Design review of a minibinder against a Pseudoalteromonas CENP-V/GFA domain-containing protein

The starting design was a 65-residue helical minibinder that lay with its second helix across the target, a CENP-V/GFA domain-containing protein from Pseudoalteromonas, possibly represented here by a single domain.

Target sequence: MEITGSCYCGEIKYQAKSQNNNALVCHCSDCQRMSSGPFRAVIIAEPNSVVFTQGEPKEFVKTAQSGNKRAQGFCGTCGTTLYATNEAKADRVYGLRIGAVDQRDQFTPTAQIWSKSTLNWLNELHQVPSFETTPQK

Starting design: QEISREQYKEGLEIALDVIAPEEPSAEDAFLAAEILTQARLVYKEKGLTFEELKELVREIARKKR

Backbone model:
Amino acid sequence: MEITGSCYCGEIKYQAKSQNNNALVCHCSDCQRMSSGPFRAVIIAEPNSVVFTQGEPKEFVKTAQSGNKRAQGFCGTCGTTLYATNEAKADRVYGLRIGAVDQRDQFTPTAQIWSKSTLNWLNELHQVPSFETTPQK
Amino acid sequence: QEISREQYKEGLEIALDVIAPEEPSAEDAFLAAEILTQARLVYKEKGLTFEELKELVREIARKKR
């Protein structure tokens, strides 16, 4: 499956491939903070399929509990988070942040990790008022 | 050649056991998912069995450790 993505301002663009339409969700507090949202949602791209067709992401390096160094890519202009991958540039496999993927509505979460940290209200959104668009007069 | 959700979970656990056997963080789990994705590409291309996929996951994980 061919996919494309970009940051909000459009300075960074990429092409990639995905083997399926699956997404991975992590509920841990680090992922909540790194995503500025209730969880991190990621599409794992095929090895060697990610090509940045425009722009160059900035990277922040985070050390995993195992000691592995993990590059967190983002747009230096608009702040859009784009991926996580190995710090070393050789033979990277990219975890693409689902919000930057143009085909994001074709993907479905099929696994969750750190579910014990799920924000309590996440499963209760059906109980709050819902508007199809913005509230209307 | 798709794998079941139970097989995905098992593949992820195998990768984690190699790269982060104790108290893995989220980034360790994402690395494990990347390892499994890499192994699944070969699994699909060569028509491997699930047992062969599991061994490939271990091999790739050892190289990443």
């Amino acid at each position: 499956m061919e996919i494309t993505g970009s940051c909000y301002c459009g300075e960074i663009k990429y092409q990639a491939k995905s083997q399926n339409n699956n997404a991975l969700v992590c509920h841990c507090s680090d992922c909540q903070r790194m995503s500025s949202g209730p969880f991190r949602a990621v599409i794992i791209a095929e090895p060697n399929s990610v090509v940045f067709t425009q722009g160059e992401p900035k990277e922040f390096v985070k050390t995993a509990q195992s000691g592995n160094k993990r590059a967190q890519g983002f747009c230096g202009t608009c702040g859009t988070t784009l991926y996580a991958t190995n710090e070393a540039k050789a033979d990277r496999v990219y975890g693409l942040r689902i919000g930057a993927v143009d085909q994001r509505d074709q993907f479905t979460p099929t696994a969750q990790i750190w579910s014990k940290s799920t924000l309590n209200w996440l499963n209760e959104l059906h109980q709050v008022p819902s508007f199809e668009t913005t509230p209307q007069k | 050649q798709e794998i079941s959700r139970e097989q995905y979970k098992e593949g992820l656990e195998i990768a984690l056991d190699v790269i982060a056997p104790e108290e893995p963080s989220a980034e360790d789990a994402f690395l494990a998912a990347e390892i499994l994705t890499q192994a699944r590409l070969v699994y699909k291309e060569k028509g491997l069995t699930f047992e062969e996929l599991k061994e490939l996951v271990r091999e790739i994980a050892r190289k990443k450790r």

All structures and binding outcomes described here were computed predictions, not measurements.

Near the beginning of helix 2, binder E27 paired with target R40 and R70, while binder S25 and D28 hydrogen-bonded to the target loop containing Q65 and S66. Binder F30 sat against a largely nonpolar patch around target L24, C26 and V42. Farther along, binder A33, E34 and T37 gathered around target I44, and binder Q38 and L41 met target P47. From helix 1, binder R5 and Y8 reached target T110 and A111.

Each step made substitutions in the working design, meaning the best binder so far, and only improvements were carried forward.

Step 1. A26W replaced a helix 2 alanine that only grazed target C26, C28, C31, I113 and W114. The substitution was predicted to weaken binding. The tryptophan lay against target C28, C31, M34 and R40 and hydrogen-bonded to target D30, but binder E27 exchanged its salt bridge with target R40 for one with K62, and binder S25 lost its bond to target Q65. The large ring probably disturbed its neighbours.

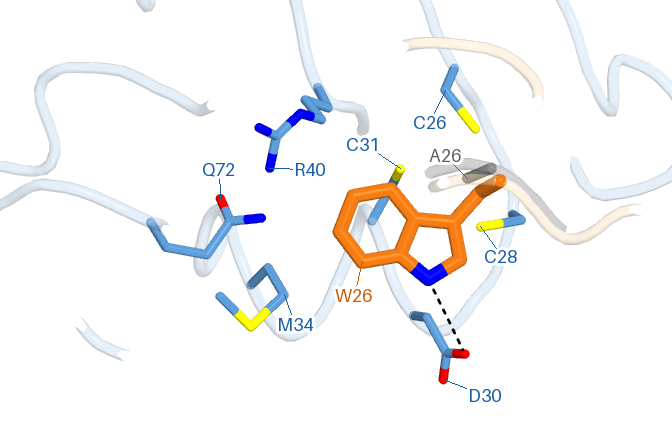
A26W beside target C28, D30, C31, M34 and R40, with the old side chain gray, the new one orange and target residues blue. In every panel, a dashed line is a polar contact in that particular model; a bond that most other predictions lack is treated as absent in the text.

Step 2. E23V and E27F changed a loop glutamate that brushed target Q65 and the glutamate that bridged target R40 and R70 and hydrogen-bonded to Q72. Placed in the working design, the pair shifted predicted binding unfavorably. Binder V23 stayed peripheral, and F27 rested on target D30 and K62. Losing the polar bonds at position 27 was a plausible cause, though the two substitutions were not separated.

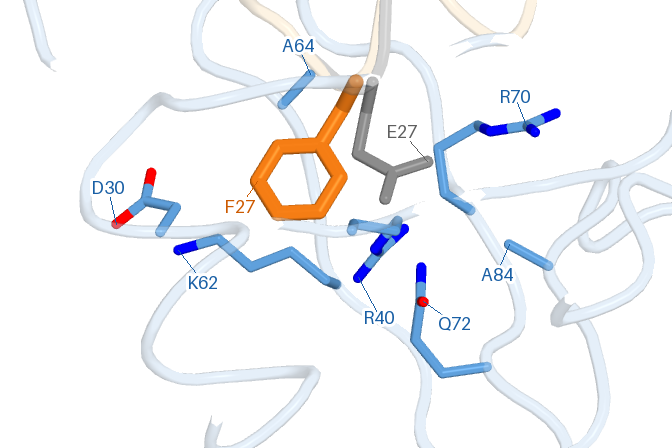
E27F with target D30, R40, K62, R70 and Q72.

Step 3. E27W replaced the same bridging glutamate, and T37L replaced a threonine touching target I44 and Q19. Together they made the binder bind far worse in the prediction. Binder L37 kept target I44, and W27 hydrogen-bonded to target D30, but the salt bridges and the bonds to the backbone of target Q65 and S66 disappeared. Broader contact apparently could not replace that polar network.

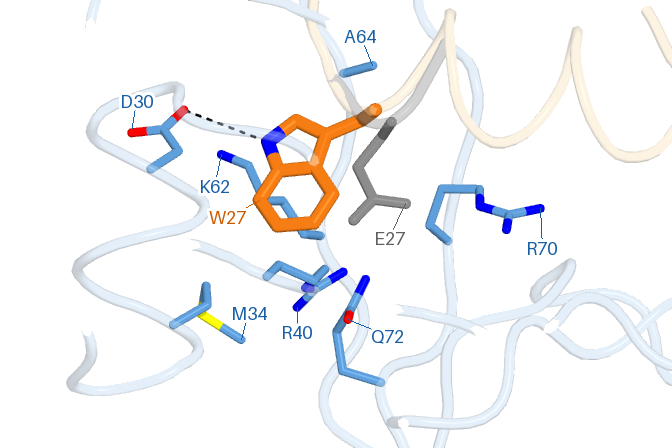
E27W with target D30, M34, R40, K62 and R70.

Step 4. A20L changed a loop alanine at the fringe of target S66, and L31R changed a leucine resting on target N68. Predicted binding moved sharply downward. Binder L20 reached target Q65 and S66, and R31 hydrogen-bonded to target N68, so the contacts did not explain the loss. Repulsion between the new arginine and nearby target R70 was one possibility.

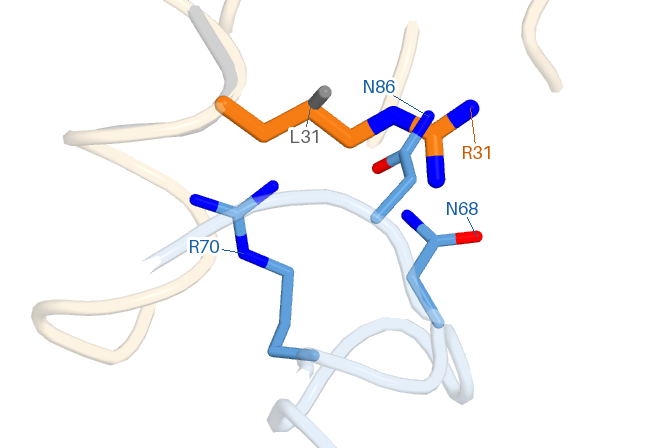
L31R with target N68, R70 and N86.

Step 5. L41S shortened a leucine that leaned on target P47 from late in helix 2. It had essentially no effect on predicted binding and was not kept. The serine still touched target P47 and added a hydrogen bond to target Q19, suggesting that this position did not need a large hydrophobic side chain.

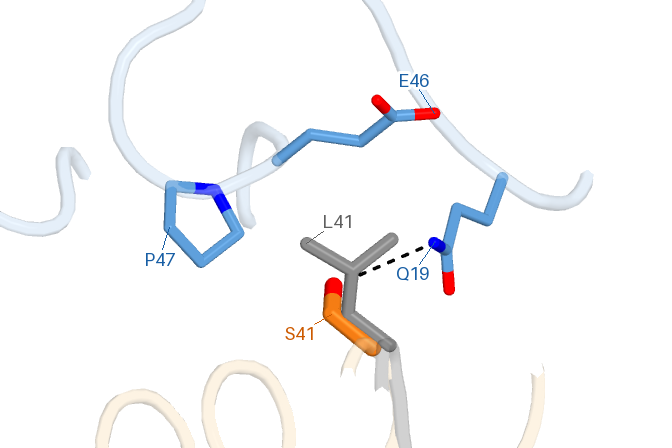
L41S with target Q19, E46 and P47.

Step 6. L31F and Q38R replaced helix 2 residues that touched target N68 and P47, respectively. In the working design they shifted computed binding favorably, and both were carried forward. Binder F31 stayed on target N68. Binder R38 kept target P47, reached V93, and formed a salt bridge with target D91 and a hydrogen bond to its backbone. Binder K64 also paired with that aspartate. The new charge pairing seemed the likeliest reason, although neither substitution was tested alone.

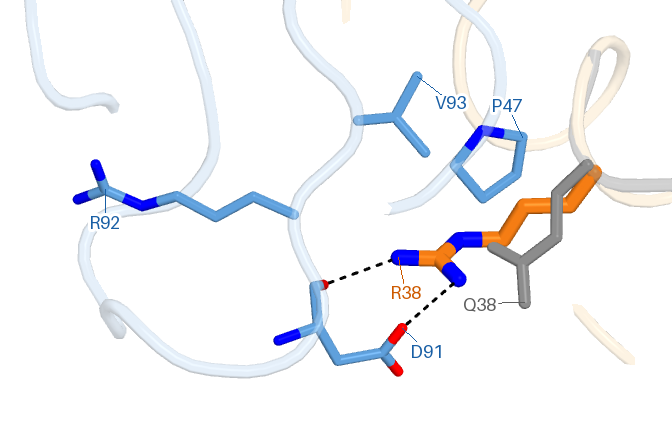
Q38R with target P47, D91, R92 and V93.

Step 7. F31Y added a hydroxyl to the ring beside target N68, and L41D replaced a leucine that now touched target Q19 and P47. The resulting binder was predicted to bind far worse. Binder Y31 contacted target N68 and R70, while D41 brought a negative charge close to target E46. That repulsion may have driven the loss, but a cost from the tyrosine could not be excluded.

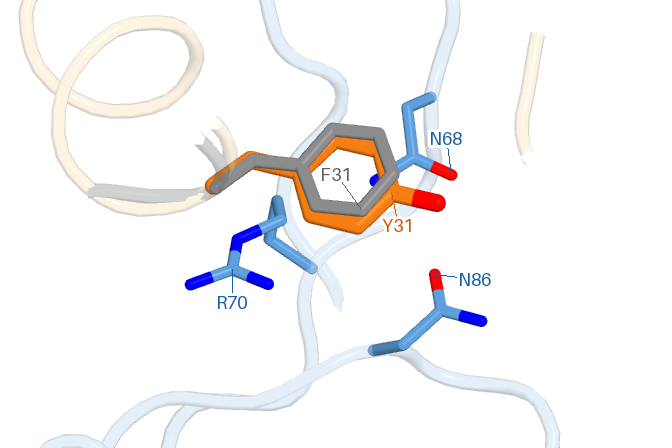
F31Y with target N68, R70 and N86.

Step 8. S25D changed the loop serine just before helix 2, which hydrogen-bonded to the backbone of target Q65. It improved predicted binding and joined the working design. The aspartate kept that bond and settled against target A64 and Q65, although binder D28 lost its own bond to the Q65 backbone. A closer fit to the target loop may have helped, as may aspartate's general ability to cap the start of a helix.

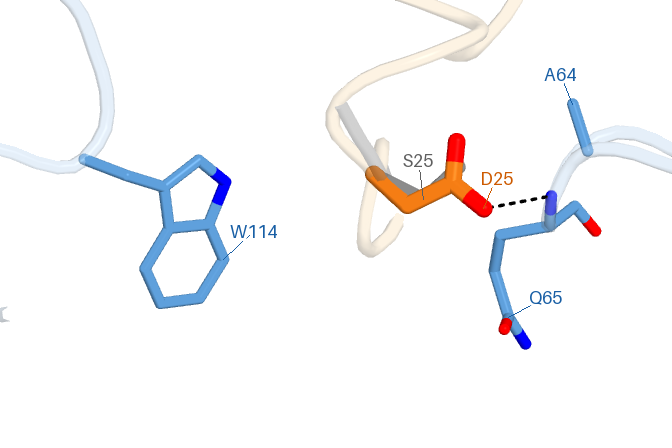
S25D with target A64, Q65 and W114.

Step 9. E23K reversed the charge of the loop residue near target Q65, and F30P removed the ring lying on target L24, C26, R40 and V42. The direction of predicted binding was steeply downward. Binder K23 met target Q65, but P30 made only glancing contacts. Proline probably left the nonpolar patch uncovered and strained helix 2, while the lysine's share was unresolved.

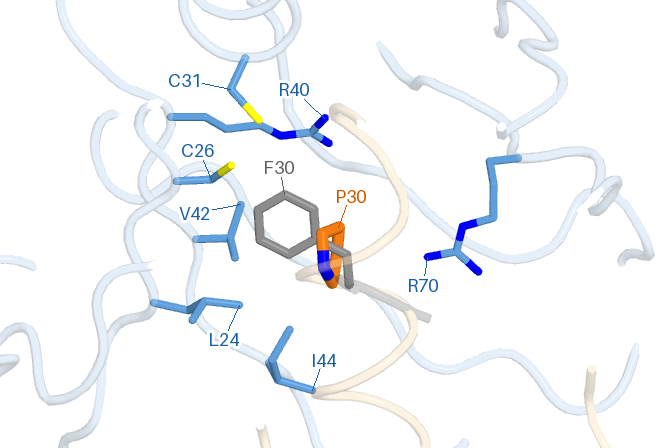
F30P with target L24, C26, R40 and V42.

Step 10. F31L restored leucine where the ring now touched target N68 and R70, and K64Y replaced the helix 3 lysine paired with target D91. The pair had no appreciable effect on modelled binding and was not adopted. Both new residues contacted target N68, with binder Y64 adding a backbone hydrogen bond. Either the phenyl ring and the lysine's salt bridge mattered little, or the tyrosine compensated for them.

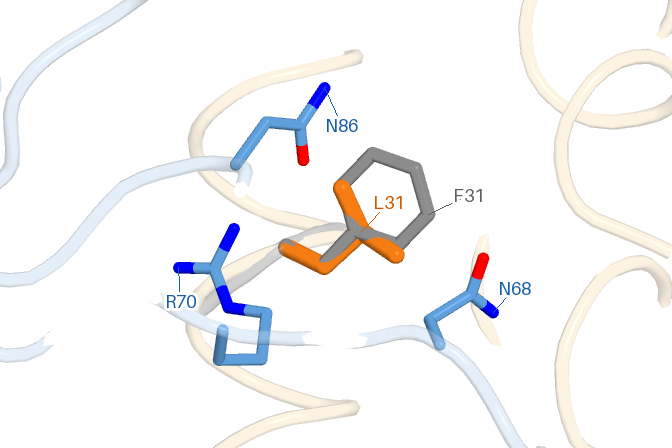
F31L with target N68, R70 and N86.

Step 11. E27Q removed the charge from the residue bridging target R40 and R70. It left predicted binding about where it was, and the glutamate stayed. Glutamine gave up both salt bridges but hydrogen-bonded to target R70 and Q72 and still lay along K62 and A64. Shape and hydrogen bonding therefore seemed more important here than charge.

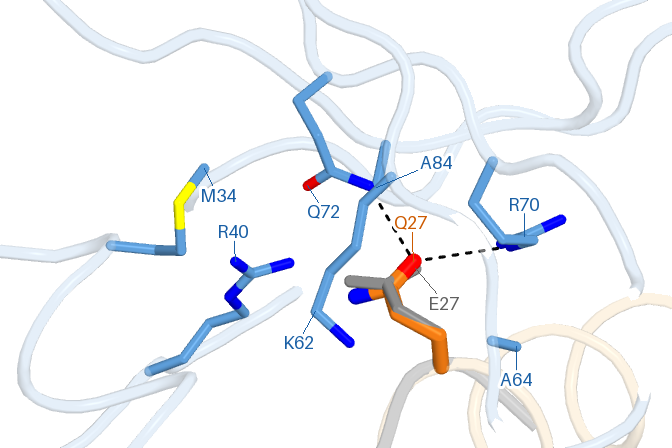
E27Q with target R40, K62, A64, R70 and Q72.

Step 12. E23L replaced the loop glutamate that only skimmed target Q65. By the prediction, it made the binder bind far worse. The leucine found no stable partner, and binder Y8, E27 and F31 lost contact with target A111, A64 and N68, respectively, although others formed elsewhere. Local contacts did not explain so large a loss, and a change in the loop's conformation may have been responsible.

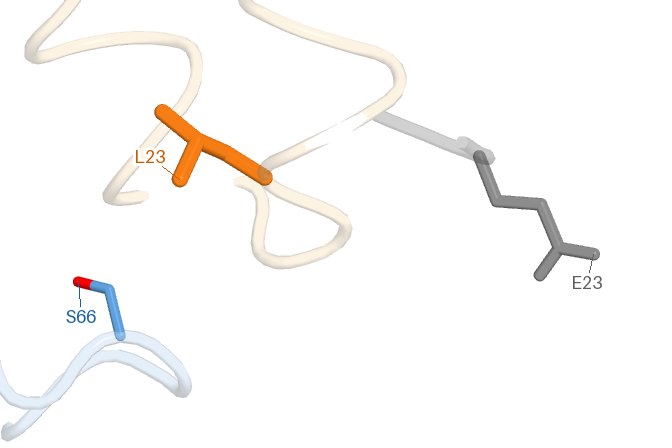
E23L near target S66, with the old binder laid onto the new pose.

Step 13. A26V enlarged the alanine bordering target C26, C28 and C31, while F30S removed the ring from the patch around target L24 and V42. Computed binding fell sharply. Binder V26 fitted against the cysteines and S30 hydrogen-bonded to target R70, but the ring's contacts vanished and binder A33 left target I44. Lost nonpolar burial was the likely cause, though valine may have contributed.

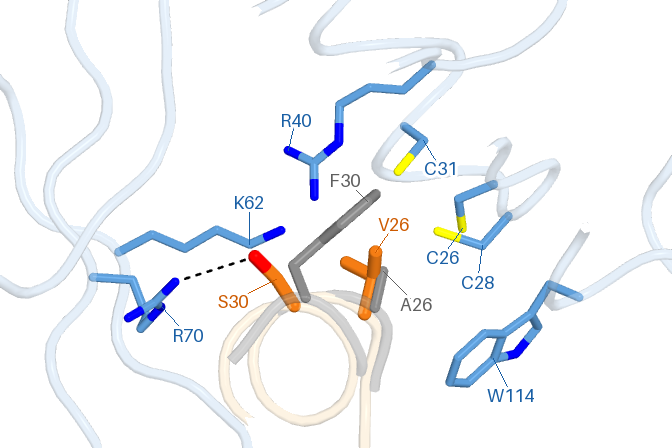
A26V and F30S with target C26, C28, C31, R40 and R70.

Step 14. E23D shortened the loop glutamate at the edge of target Q65. It made no real difference to predicted binding and was not retained. The aspartate touched that residue just as lightly. Set beside E23L, this suggested that the loop preferred an acidic or at least polar residue, even with little direct contact.

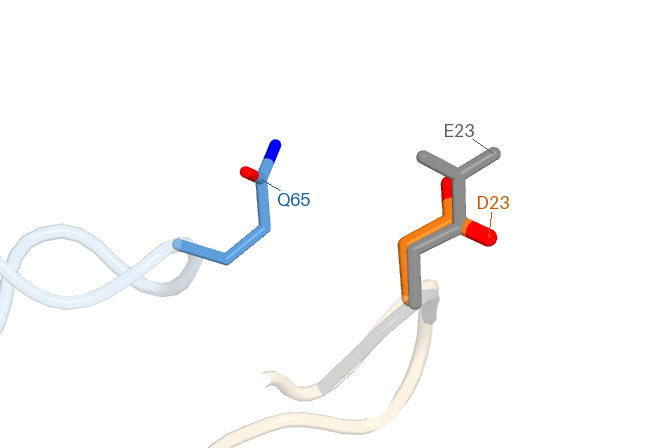
E23D with target Q65.

Step 15. E34L replaced a glutamate that paired with target R70 and touched V93, and L41A trimmed the leucine against target Q19, E46 and P47. In the working design, they caused a large unfavorable shift in predicted binding. The pose moved, with binder L34 meeting target I44 and G95 and binder A41 keeping only target Q19. Target R70 lost its salt bridges to both binder positions 27 and 34. Since serine had been tolerated at 41, E34L was the stronger suspect.

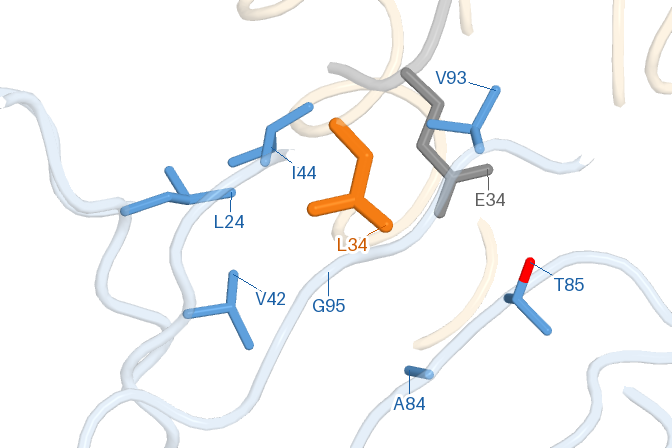
E34L with target L24, I44, V93 and G95.

Step 16. R5N changed the helix 1 arginine resting on target T110, and D28K replaced the aspartate bonded to the backbone and side chain of target S66. This binder was expected to bind far worse. Both new residues made only faint contact, and binder D25 and F31 slipped off target A64 and N68. Lysine's inability to accept the aspartate's hydrogen bonds probably mattered, but the effect of R5N was not isolated.

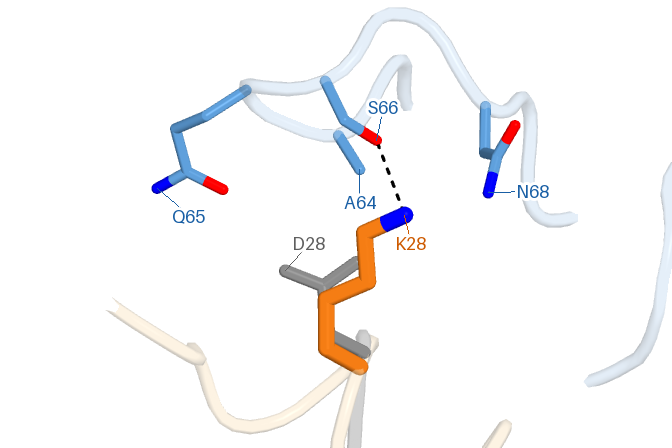
D28K with target A64, Q65, S66 and N68.

Step 17. A33L enlarged a mid-helix alanine facing target I44. Predicted binding moved downward. The leucine kept that contact and added target L24, so no lost interaction accounted for the result. The space between the helix and the target's strands may have suited only a small side chain.

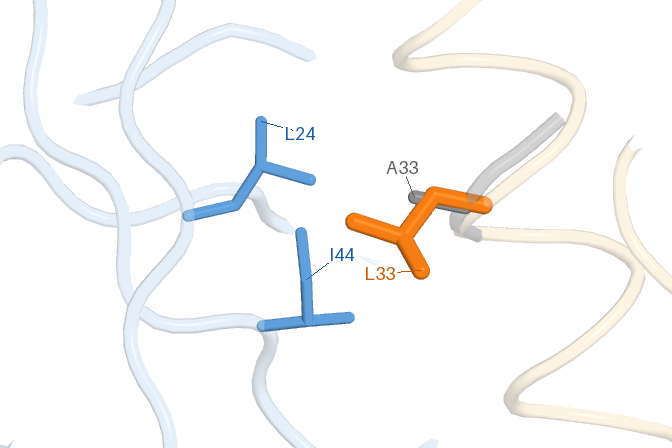
A33L with target L24 and I44.

Step 18. A29E changed an alanine just within reach of target I113, and F30I replaced the ring on target L24, C26, R40 and V42. The pair greatly weakened modelled binding. Binder E29 lay against target I113, while I30 retained only target R40. The branched side chain apparently could not cover the ring's patch, and placing a charge beside the target's isoleucine may have added to the cost.

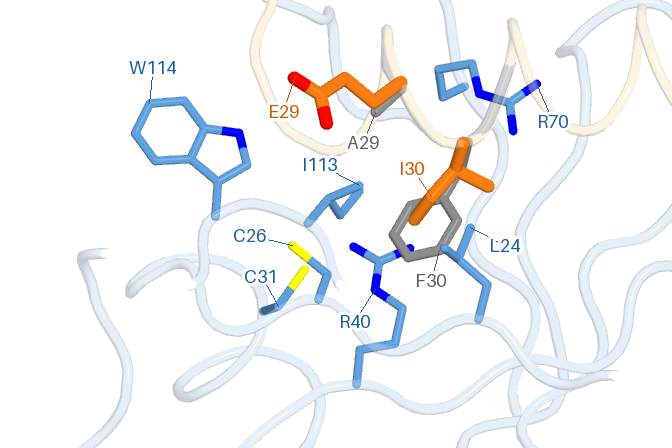
F30I and A29E with target L24, C26, R40 and I113.

Step 19. A29V and A33F enlarged the alanines near target I113 and I44, respectively. Added to the working design, they shifted predicted binding unfavorably. Binder V29 contacted target I113 and F33 spanned target L24 and I44, but binder Y8 lost target A111. The result agreed with A33L in suggesting limited room at position 33, though the valine's role remained unknown.

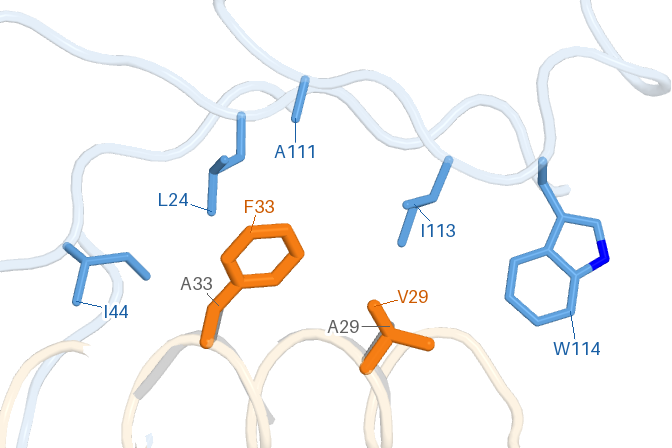
A33F and A29V with target L24, I44, A111 and I113.

The best design overall was the working design from step 8, carrying S25D, L31F and Q38R. It was predicted to bind far better than the start, and its interface was modelled with confidence.

Final design: QEISREQYKEGLEIALDVIAPEEPDAEDAFFAAEILTRARLVYKEKGLTFEELKELVREIARKKR

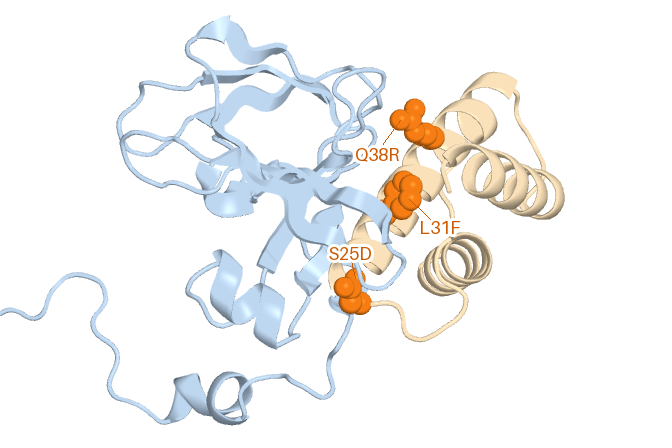
The final complex, with the target pale blue, the binder pale orange and the side chains that differ from the start as orange spheres.

The predictions favored an interface carried by helix 2, with a nonpolar centre and polar anchors on either side. At the centre they favored phenylalanine at binder position 30, over target L24, C26 and V42. Every replacement fared far worse, although each came with a second substitution. Binder positions 26 and 33 did best as alanine, since larger residues added contacts without improving predicted binding.

On one side, the predictions favored aspartates at binder 25 and 28 against the target loop from A64 to S66, and glutamate or glutamine at 27 facing target R70 and Q72. On the other, they favored keeping binder E34 paired with target R70, and an arginine at 38 reaching target D91, a gain seen together with L31F. Phenylalanine or leucine appeared acceptable at binder 31, leucine or serine at 41, and glutamate or aspartate at 23.

The clearest things to avoid were bulk at binder 26 or 33 and leucine at 23. Paired substitutions also argued, less directly, against aromatics at 27, positive charge at 28 or 31, leucine at 34, and an acid at 41 beside target E46.